# Design review: a minibinder for a SUI1 domain-containing protein

The target is a SUI1 domain-containing protein from Heterotrichida.

Target sequence: MSFGNSIVDDLEETTNTTNYVHVRIQKRNKRKCLTLIEGMPTDIDLKKVLKYFKKAFSCNGTIVINPETEEKIIQLTGDNRKEVEKFLKEEYIVPENCVKVHGT

Starting binder sequence: QEEEEEEEERRRRRIRELILLVFSRAILILMESDDEEEKALLRKARRMKAYLLRNGSLSEEVLRYAAFFIRFLRRQRRRQ

In silico complex, binder last:
């Protein structure tokens, strides 16, 4: 099925993510760490996403705010980088090339 | 001719990916809602996403719901 340019433009405008989503690890000691998720699209309800992550990854977490940028950051207990990356890419939350996983 | 077919196939894959993104964004907005209308939309978005993932084809129904959820997402952004 062929498409006109207007639907592609609508799709690109609606799904456009200008920033990367960064998935980081912050070690608290040799055995404990936090997964930090920064740059999620602003039209997403991060409280609902956090609730989903806690259930899906069997972890705890919270949302913190960067005081300089006012950006909301999701913090999860443990190293959930693999699970978060899988969620973002395989569930089509953001374009695959907009996810950066840091660490190891 | 082969280059045009390859470009058209890449375009279809991109459109499929973008539509999947639209459904996924709608799901994230609609999930965990207590509102019955939003629950019904959530079920539809999940069903359409699952169908597109399984089949890969851009059926008329997929496109219709993509257009619907594009309008839905635009309305959500105005409220922010």
């Amino acid at each position: 099925m062929s498409f006109g340019n207007s639907i592609v433009d609508d799709l690109e405008e609606t799904t456009n993510t200008t920033n990367y989503v960064h998935v980081r690890i912050q070690k608290r000691n040799k055995r404990k760490c936090l997964t930090l998720i920064e740059g999620m699209p602003t039209d997403i309800d991060l409280k609902k996403v956090l609730k989903y992550f806690k259930k899906a990854f069997s972890c705890n977490g919270t949302i913190v705010i960067n005081p300089e940028t006012e950006e909301k950051i999701i913090q999860l207990t443990g190293d959930n980088r693999k699970e978060v990356e899988k969620f973002l890419k395989e569930e089509y939350i953001v374009p695959e090339n907009c996810v950066k996983v840091h660490g190891t | 001719q082969e280059e045009e077919e390859e470009e058209e196939e890449r375009r279809r894959r991109r459109i499929r990916e973008l539509i999947l993104l639209v459904f996924s964004r709608a799901i994230l907005i609609l999930m965990e809602s207590d509102d019955e209308e939003e629950k019904a939309l959530l079920r539809k978005a999940r069903r359409m996403k699952a169908y597109l993932l399984r089949n890969g084809s851009l059926s008329e129904e997929v496109l219709r719901y993509a257009a619907f959820f594009i309008r839905f997402l635009r309305r959500q952004r105005r409220r922010q």

Every structure and binding effect described here is a computer prediction rather than a measurement.

## Helix 1 and the target's Y92 loop

Mutant 1 changes R16→K, L20→G and I29→V in the binder's first helix. R16 grazes target Y92, L20 rests against it, and the backbone of I29 hydrogen-bonds to target K48. This variant is predicted to lose affinity, so the starting design stays. It has no reliably modelled placement on the target. Glycine removes a packing side chain and tends to destabilize helices, making it a plausible but unproven cause.

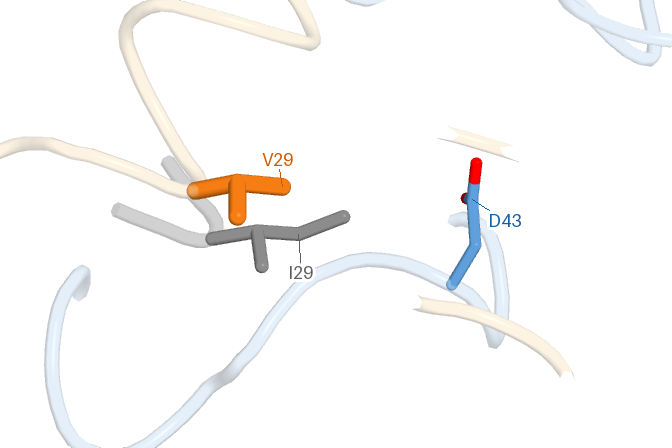
The binder's I29→V change near target D43, with the old side chain gray, the new one orange and the target blue. Each close-up shows one of several predicted models, with close polar atoms joined by dashes; only those that persist from model to model count as bonds in the text.

Mutant 2 combines E17→Y, E32→D and M48→Q. Binder E17 lies against target Y92, E32 in the loop after helix 1 forms salt bridges with target K51 and K55, and M48 in helix 2 has no lasting contact. With the binder modified this way, its predicted affinity rises sharply, and all three changes carry forward. Y17 keeps the Y92 contact and hydrogen-bonds to the backbone of target E96. D32 gives up the salt bridges, and Q48 stays off the interface. The tyrosine seems the likeliest contributor, though it is not tested alone.

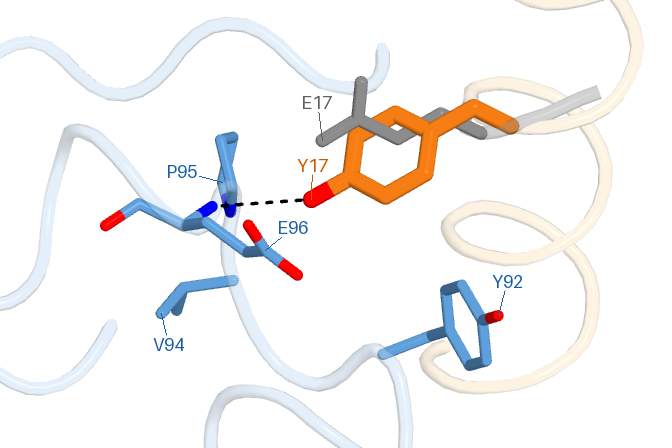
E17→Y with target Y92, V94, P95 and E96.

Mutant 3 makes one change, L28→F, where the helix 1 leucine sits against target I44 and I93. Following this change, the binder is expected to bind far less tightly than the best design so far, and leucine stays. The ring touches target V49, F87 and I93 but leaves I44, while binder L18 loses target E12 and T15. In this version of the binder, fitting the larger side chain may shift the helix.

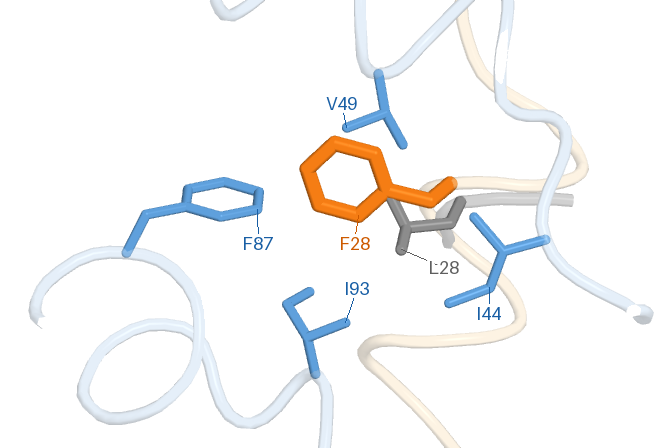
L28→F among target I44, V49, F87 and I93.

Mutant 4 introduces L21→I in helix 1, where leucine touches target T15, Y92, V94 and P95. Tighter binding is computed, making this the best design so far. I21 keeps all of those partners except V94. Nearby, binder R25 loses its packing against target D43 but gains hydrogen bonds to the backbone of target T14 and T15. Isoleucine branches closer to the main chain, which may let the arginine settle differently while the site stays hydrophobic.

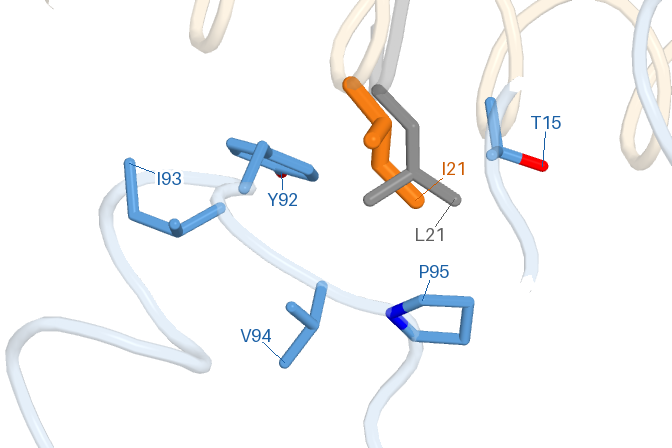
L21→I with target T15, Y92, I93, V94 and P95.

## The supporting helices and their neighbours on helix 1

Mutant 5 changes F72→L and Q76→A in helix 3. F72 has no persistent target contact, and Q76 leans on target D43. Relative to the best design so far, the pair strengthens the modelled association, and both are kept. L72 remains off the interface, A76 still meets D43, and binder L28 gains target V49. Alanine's preference for helices may help, but the contacts do not clearly explain the gain.

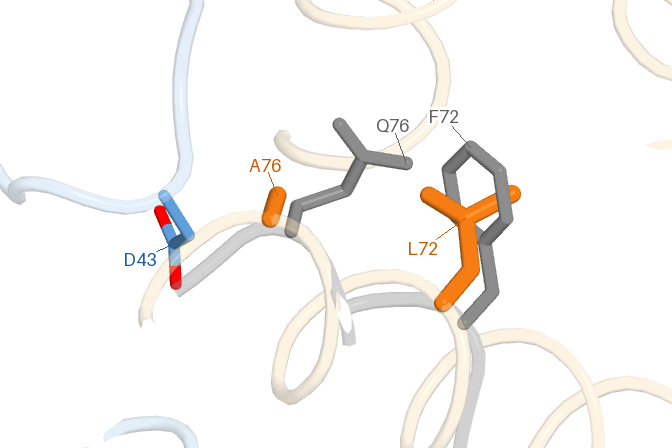
Q76→A and F72→L, shown with target D43.

Mutant 6 carries L18→A, L53→M and L58→V. L18 in helix 1 touches target L11, E12 and T15, L53 in helix 2 touches target Y92, and loop residue L58 touches target F3. The variant's predicted engagement likely remains steady, and it is not adopted. A18 retains only L11, M53 still reaches Y92, and V58 lets go of F3. Binder R14 also loses its salt bridge to target E12. These contacts appear dispensable, unless the methionine compensates for them.

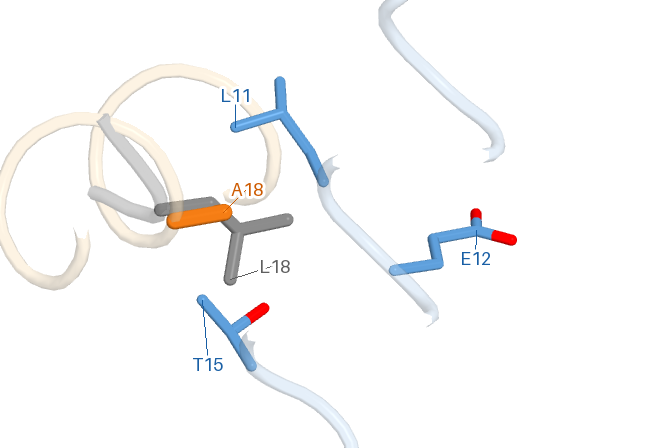
L18→A beside target L11, E12 and T15.

Mutant 7 combines L20→F, L30→H and L58→N. The binder's L20 lies against target Y92, L30 at the end of helix 1 brushes target K48, and L58 meets target F3. This variant is predicted to lose a great deal of affinity and is set aside. No dependable bound arrangement emerges, so its contacts cannot be read. Extra bulk near Y92, or polar groups replacing leucines that support the fold, could be responsible.

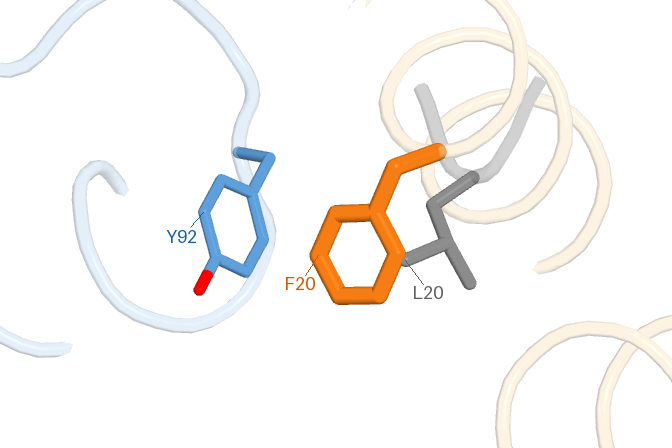
L20→F next to target Y92.

## Charged and polar positions along helix 1

Mutant 8 changes E8→R and I21→K. E8 only grazes target M1, whereas I21 sits among target T15, Y92 and P95. With these changes, the binder's computed affinity falls steeply, and neither is kept. R8 finds no stable partner. K21 hydrogen-bonds to target T17 and the T15 backbone but loses P95, and binder Y17 loses both P95 and its bond to target E96. A charge in this largely hydrophobic spot probably costs more than the new hydrogen bonds return.

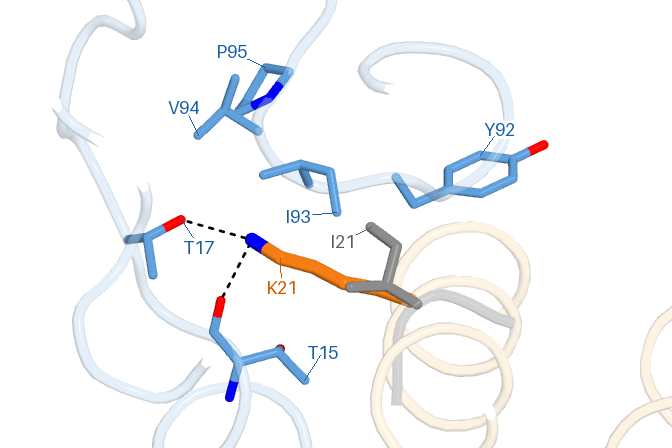
I21→K with target T15, T17 and Y92 through P95.

Mutant 9 reverses a charge with R12→E, at a binder position with no regular target contact. Following this change, the binder is expected to bind about as tightly as the best design so far, which keeps R12. The glutamate finds no partner either, suggesting that charge here matters little.

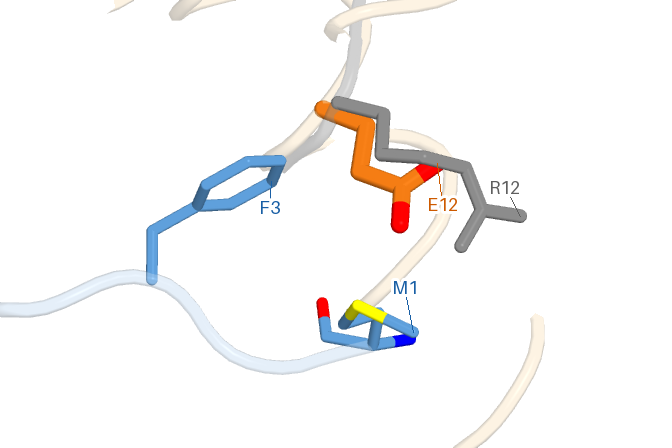
R12→E, shown with target M1 and F3.

Mutant 10 makes the changes Y17→I, S24→N and R25→E. Y17 touches target Y92, P95 and E96, while S24 touches Y92 and hydrogen-bonds to the backbone of target E91. R25 bonds to the target backbone at T14, T15 and I93 and forms a salt bridge with D43. Much weaker binding is computed, and the mutant is dropped. Its position on the target is uncertain. Glutamate cannot donate arginine's hydrogen bonds and would face the like charge of D43, a plausible explanation, although the other changes may contribute.

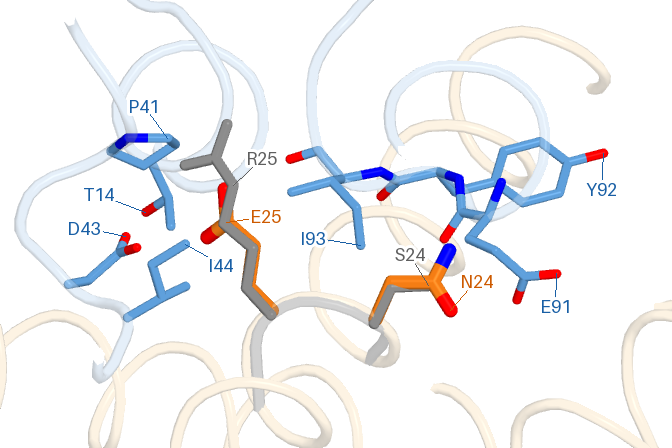
R25→E and S24→N laid onto the earlier design's pose, with target T14, P41, D43, I44, E91, Y92 and I93.

## The interface at either end of helix 1

Mutant 11 restores a starting loop residue through D32→E, where the aspartate only just reaches target K51. Relative to the best design so far, this leaves the predicted association essentially unaltered, and D32 stays. The longer glutamate regains a salt bridge with K51, which may be too exposed to water to add much. This suggests that mutant 2 owes its gain to its other changes.

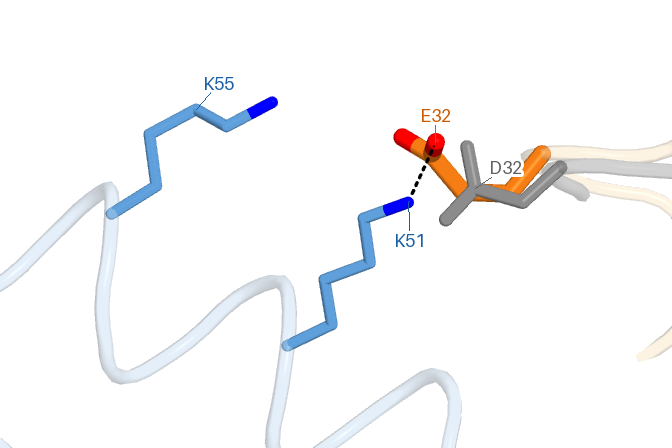
D32→E near target K51 and K55.

Mutant 12 introduces R11→N early in helix 1, where the arginine brushes target S2. Modelled engagement with the target likely stays level, and the change is not taken up. N11 has no lasting contact, so the original touch probably contributes little.

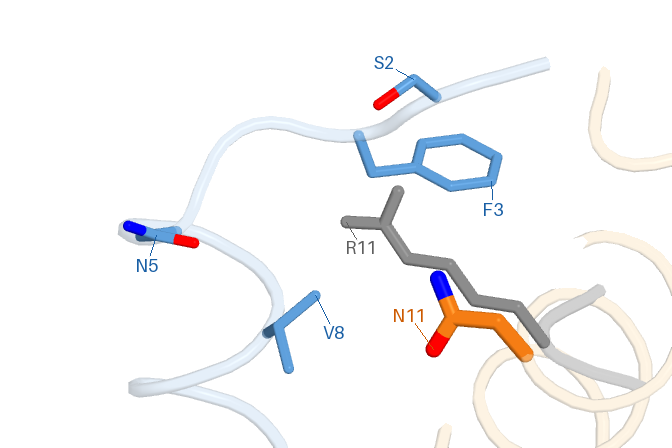
R11→N with target S2, F3, N5 and V8.

Mutant 13 makes the change E8→P, at the binder residue that skims target M1. The variant is predicted to keep roughly the same affinity, and E8 remains. P8 makes no consistent target contact. Proline usually disrupts helices, but a disturbance this early in the chain may not reach the main binding surface.

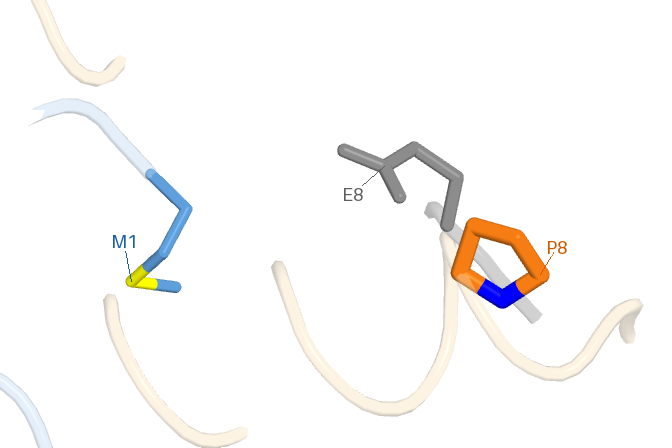
E8→P near target M1.

Mutant 14 pairs I29→V with D35→S. I29 touches target D43 and bonds through its backbone to target K48, while loop residue D35 has no regular partner. With this pair in place, predicted affinity holds about steady, and neither carries forward. V29 loses D43 but keeps the backbone bond, which needs no particular side chain. Binder R77 trades packing on target T14 for T42. Valine's tolerance here points toward the other changes as the trouble in mutant 1.

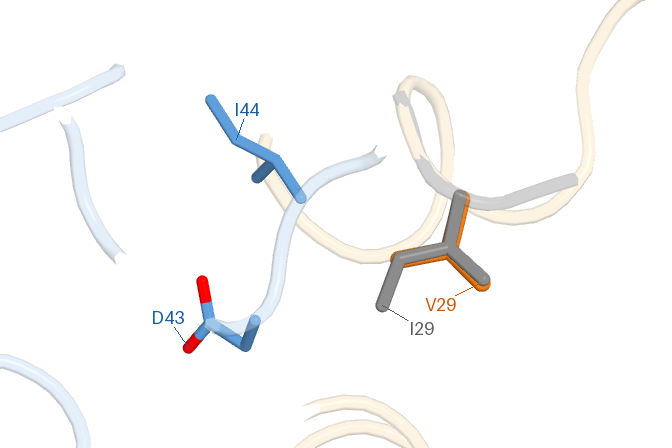
I29→V beside target D43 and I44.

## Packing around the target's aromatic residues

Mutant 15 combines L20→F, L53→A and L58→Y. Binder L20 and L53 both press against target Y92, and L58 touches target F3. Following these changes, the binder is expected to bind less tightly, so the leucines stay. F20 still meets Y92, but A53 and Y58 lose their partners, and binder I15 and L63 also come away from F3. Thinner packing around both target rings may explain the decline.

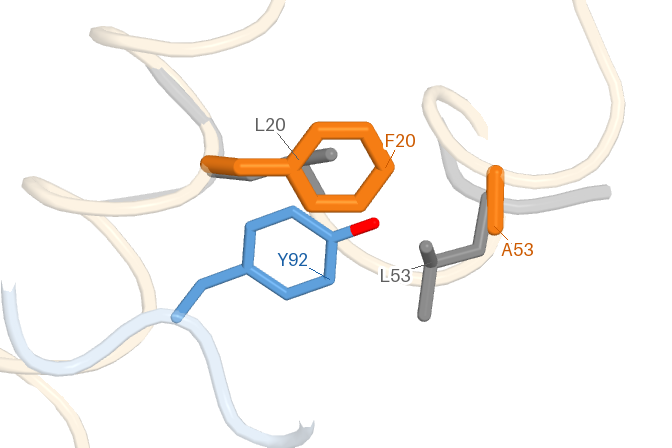
L20→F and L53→A around target Y92.

Mutant 16 changes R11→V and L28→F. R11 lightly touches target S2, and L28 now nestles against target I44, V49, F87 and I93. Essentially unaltered binding is computed, and the best design so far stands. V11 has no steady partner. F28 keeps the leucine's contacts, adds target K48 and Y52, and forms a backbone-to-backbone hydrogen bond with target D45. Unlike in mutant 3, binder L18 keeps its contacts, so the surrounding sequence may determine whether the ring fits.

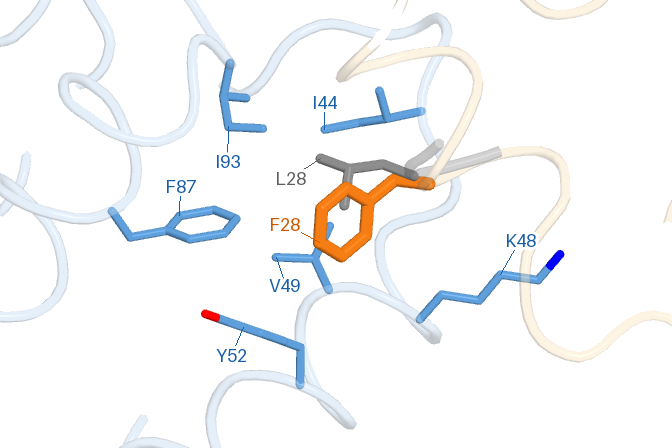
L28→F among target I44, K48, V49, Y52, F87 and I93.

Mutant 17 joins L28→F with L63→W and L73→M in helix 3. L28 occupies the same hydrophobic patch, L63 touches target F3, and L73 touches target T14 and D43. Relative to the best design so far, the changes hardly alter the predicted association and are not kept. F28 adds target Y52, M73 retains its partners, and W63 moves to target I7 and L11. Target F3 loses binder I15 and L58 as well, so gains and losses may cancel.

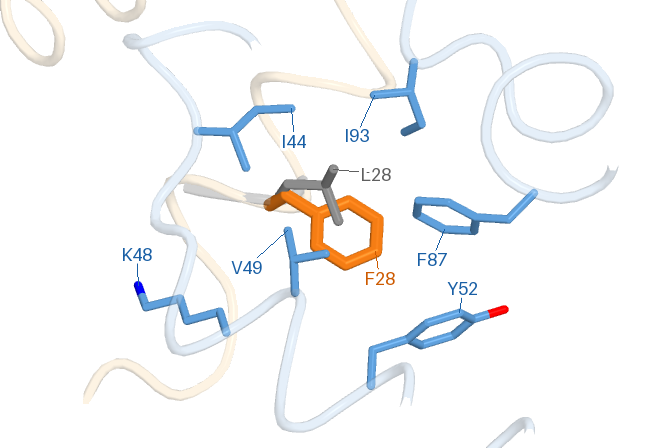
L28→F in mutant 17, with target I44, K48, V49, Y52, F87 and I93.

Mutant 18 carries Y17→R and L20→N. Both original residues lie against target Y92, and Y17 also touches target P95 and bonds to the E96 backbone. The variant's modelled engagement likely fades, and it is not adopted. N20 still contacts Y92, but R17 merely grazes it and loses P95 and E96. Flexible or small polar side chains probably cover this loop less well, though the two effects cannot be separated.

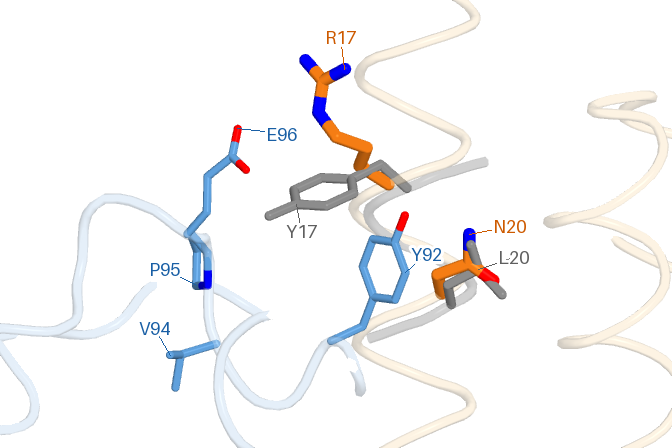
Y17→R and L20→N with target Y92, V94, P95 and E96.

## The whole interface

The best design overall is mutant 5, which carries E17→Y, L21→I, E32→D, M48→Q, F72→L and Q76→A. It is predicted to bind far better than the starting design.

Final binder sequence: QEEEEEEEERRRRRIRYLILIVFSRAILILMDSDDEEEKALLRKARRQKAYLLRNGSLSEEVLRYAAFFIRLLRRARRRQ

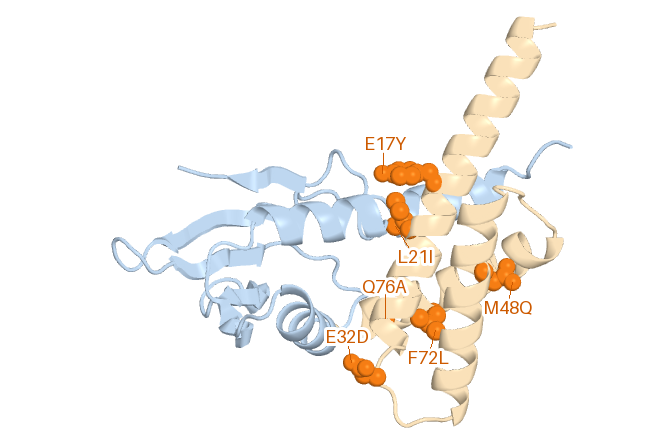
The final complex, with the target pale blue, the binder pale orange and side chains that differ from the start as orange spheres.

The predictions favor a binder that surrounds the target's Y92 loop with snug, mostly nonpolar side chains: Y17, L20, I21 and L53. Isoleucine at 21 has the clearest support, because it improves predicted binding on its own. Tyrosine at 17 offers both ring packing and a hydrogen bond to the target backbone. Every mutant replacing Y17 or L20 fares worse, though always with other changes present.

Beside this cluster, the models favor keeping a small hydrogen-bonding serine at binder position 24 and an arginine at 25, which links the target backbone to target D43. Position 28 suits a hydrophobic residue facing target I44, V49, F87 and I93. Leucine is the safer choice there, since phenylalanine mutants are at best level and in one case far worse. Helix 3 runs along target D10, L11, T14 and D43, with binder L72 and A76 favored as a pair.

Binder positions 8, 11, 12 and 32 tolerate the single changes tried, without benefit. The predictions argue against lysine at 21, an acid at 25, glycine or asparagine at 20, and stripping packing from target Y92 and F3 together, although each warning comes from combined changes. They favor preserving the fit of binder residues 17, 20, 21, 24, 25 and 28 over adding contacts at the rim.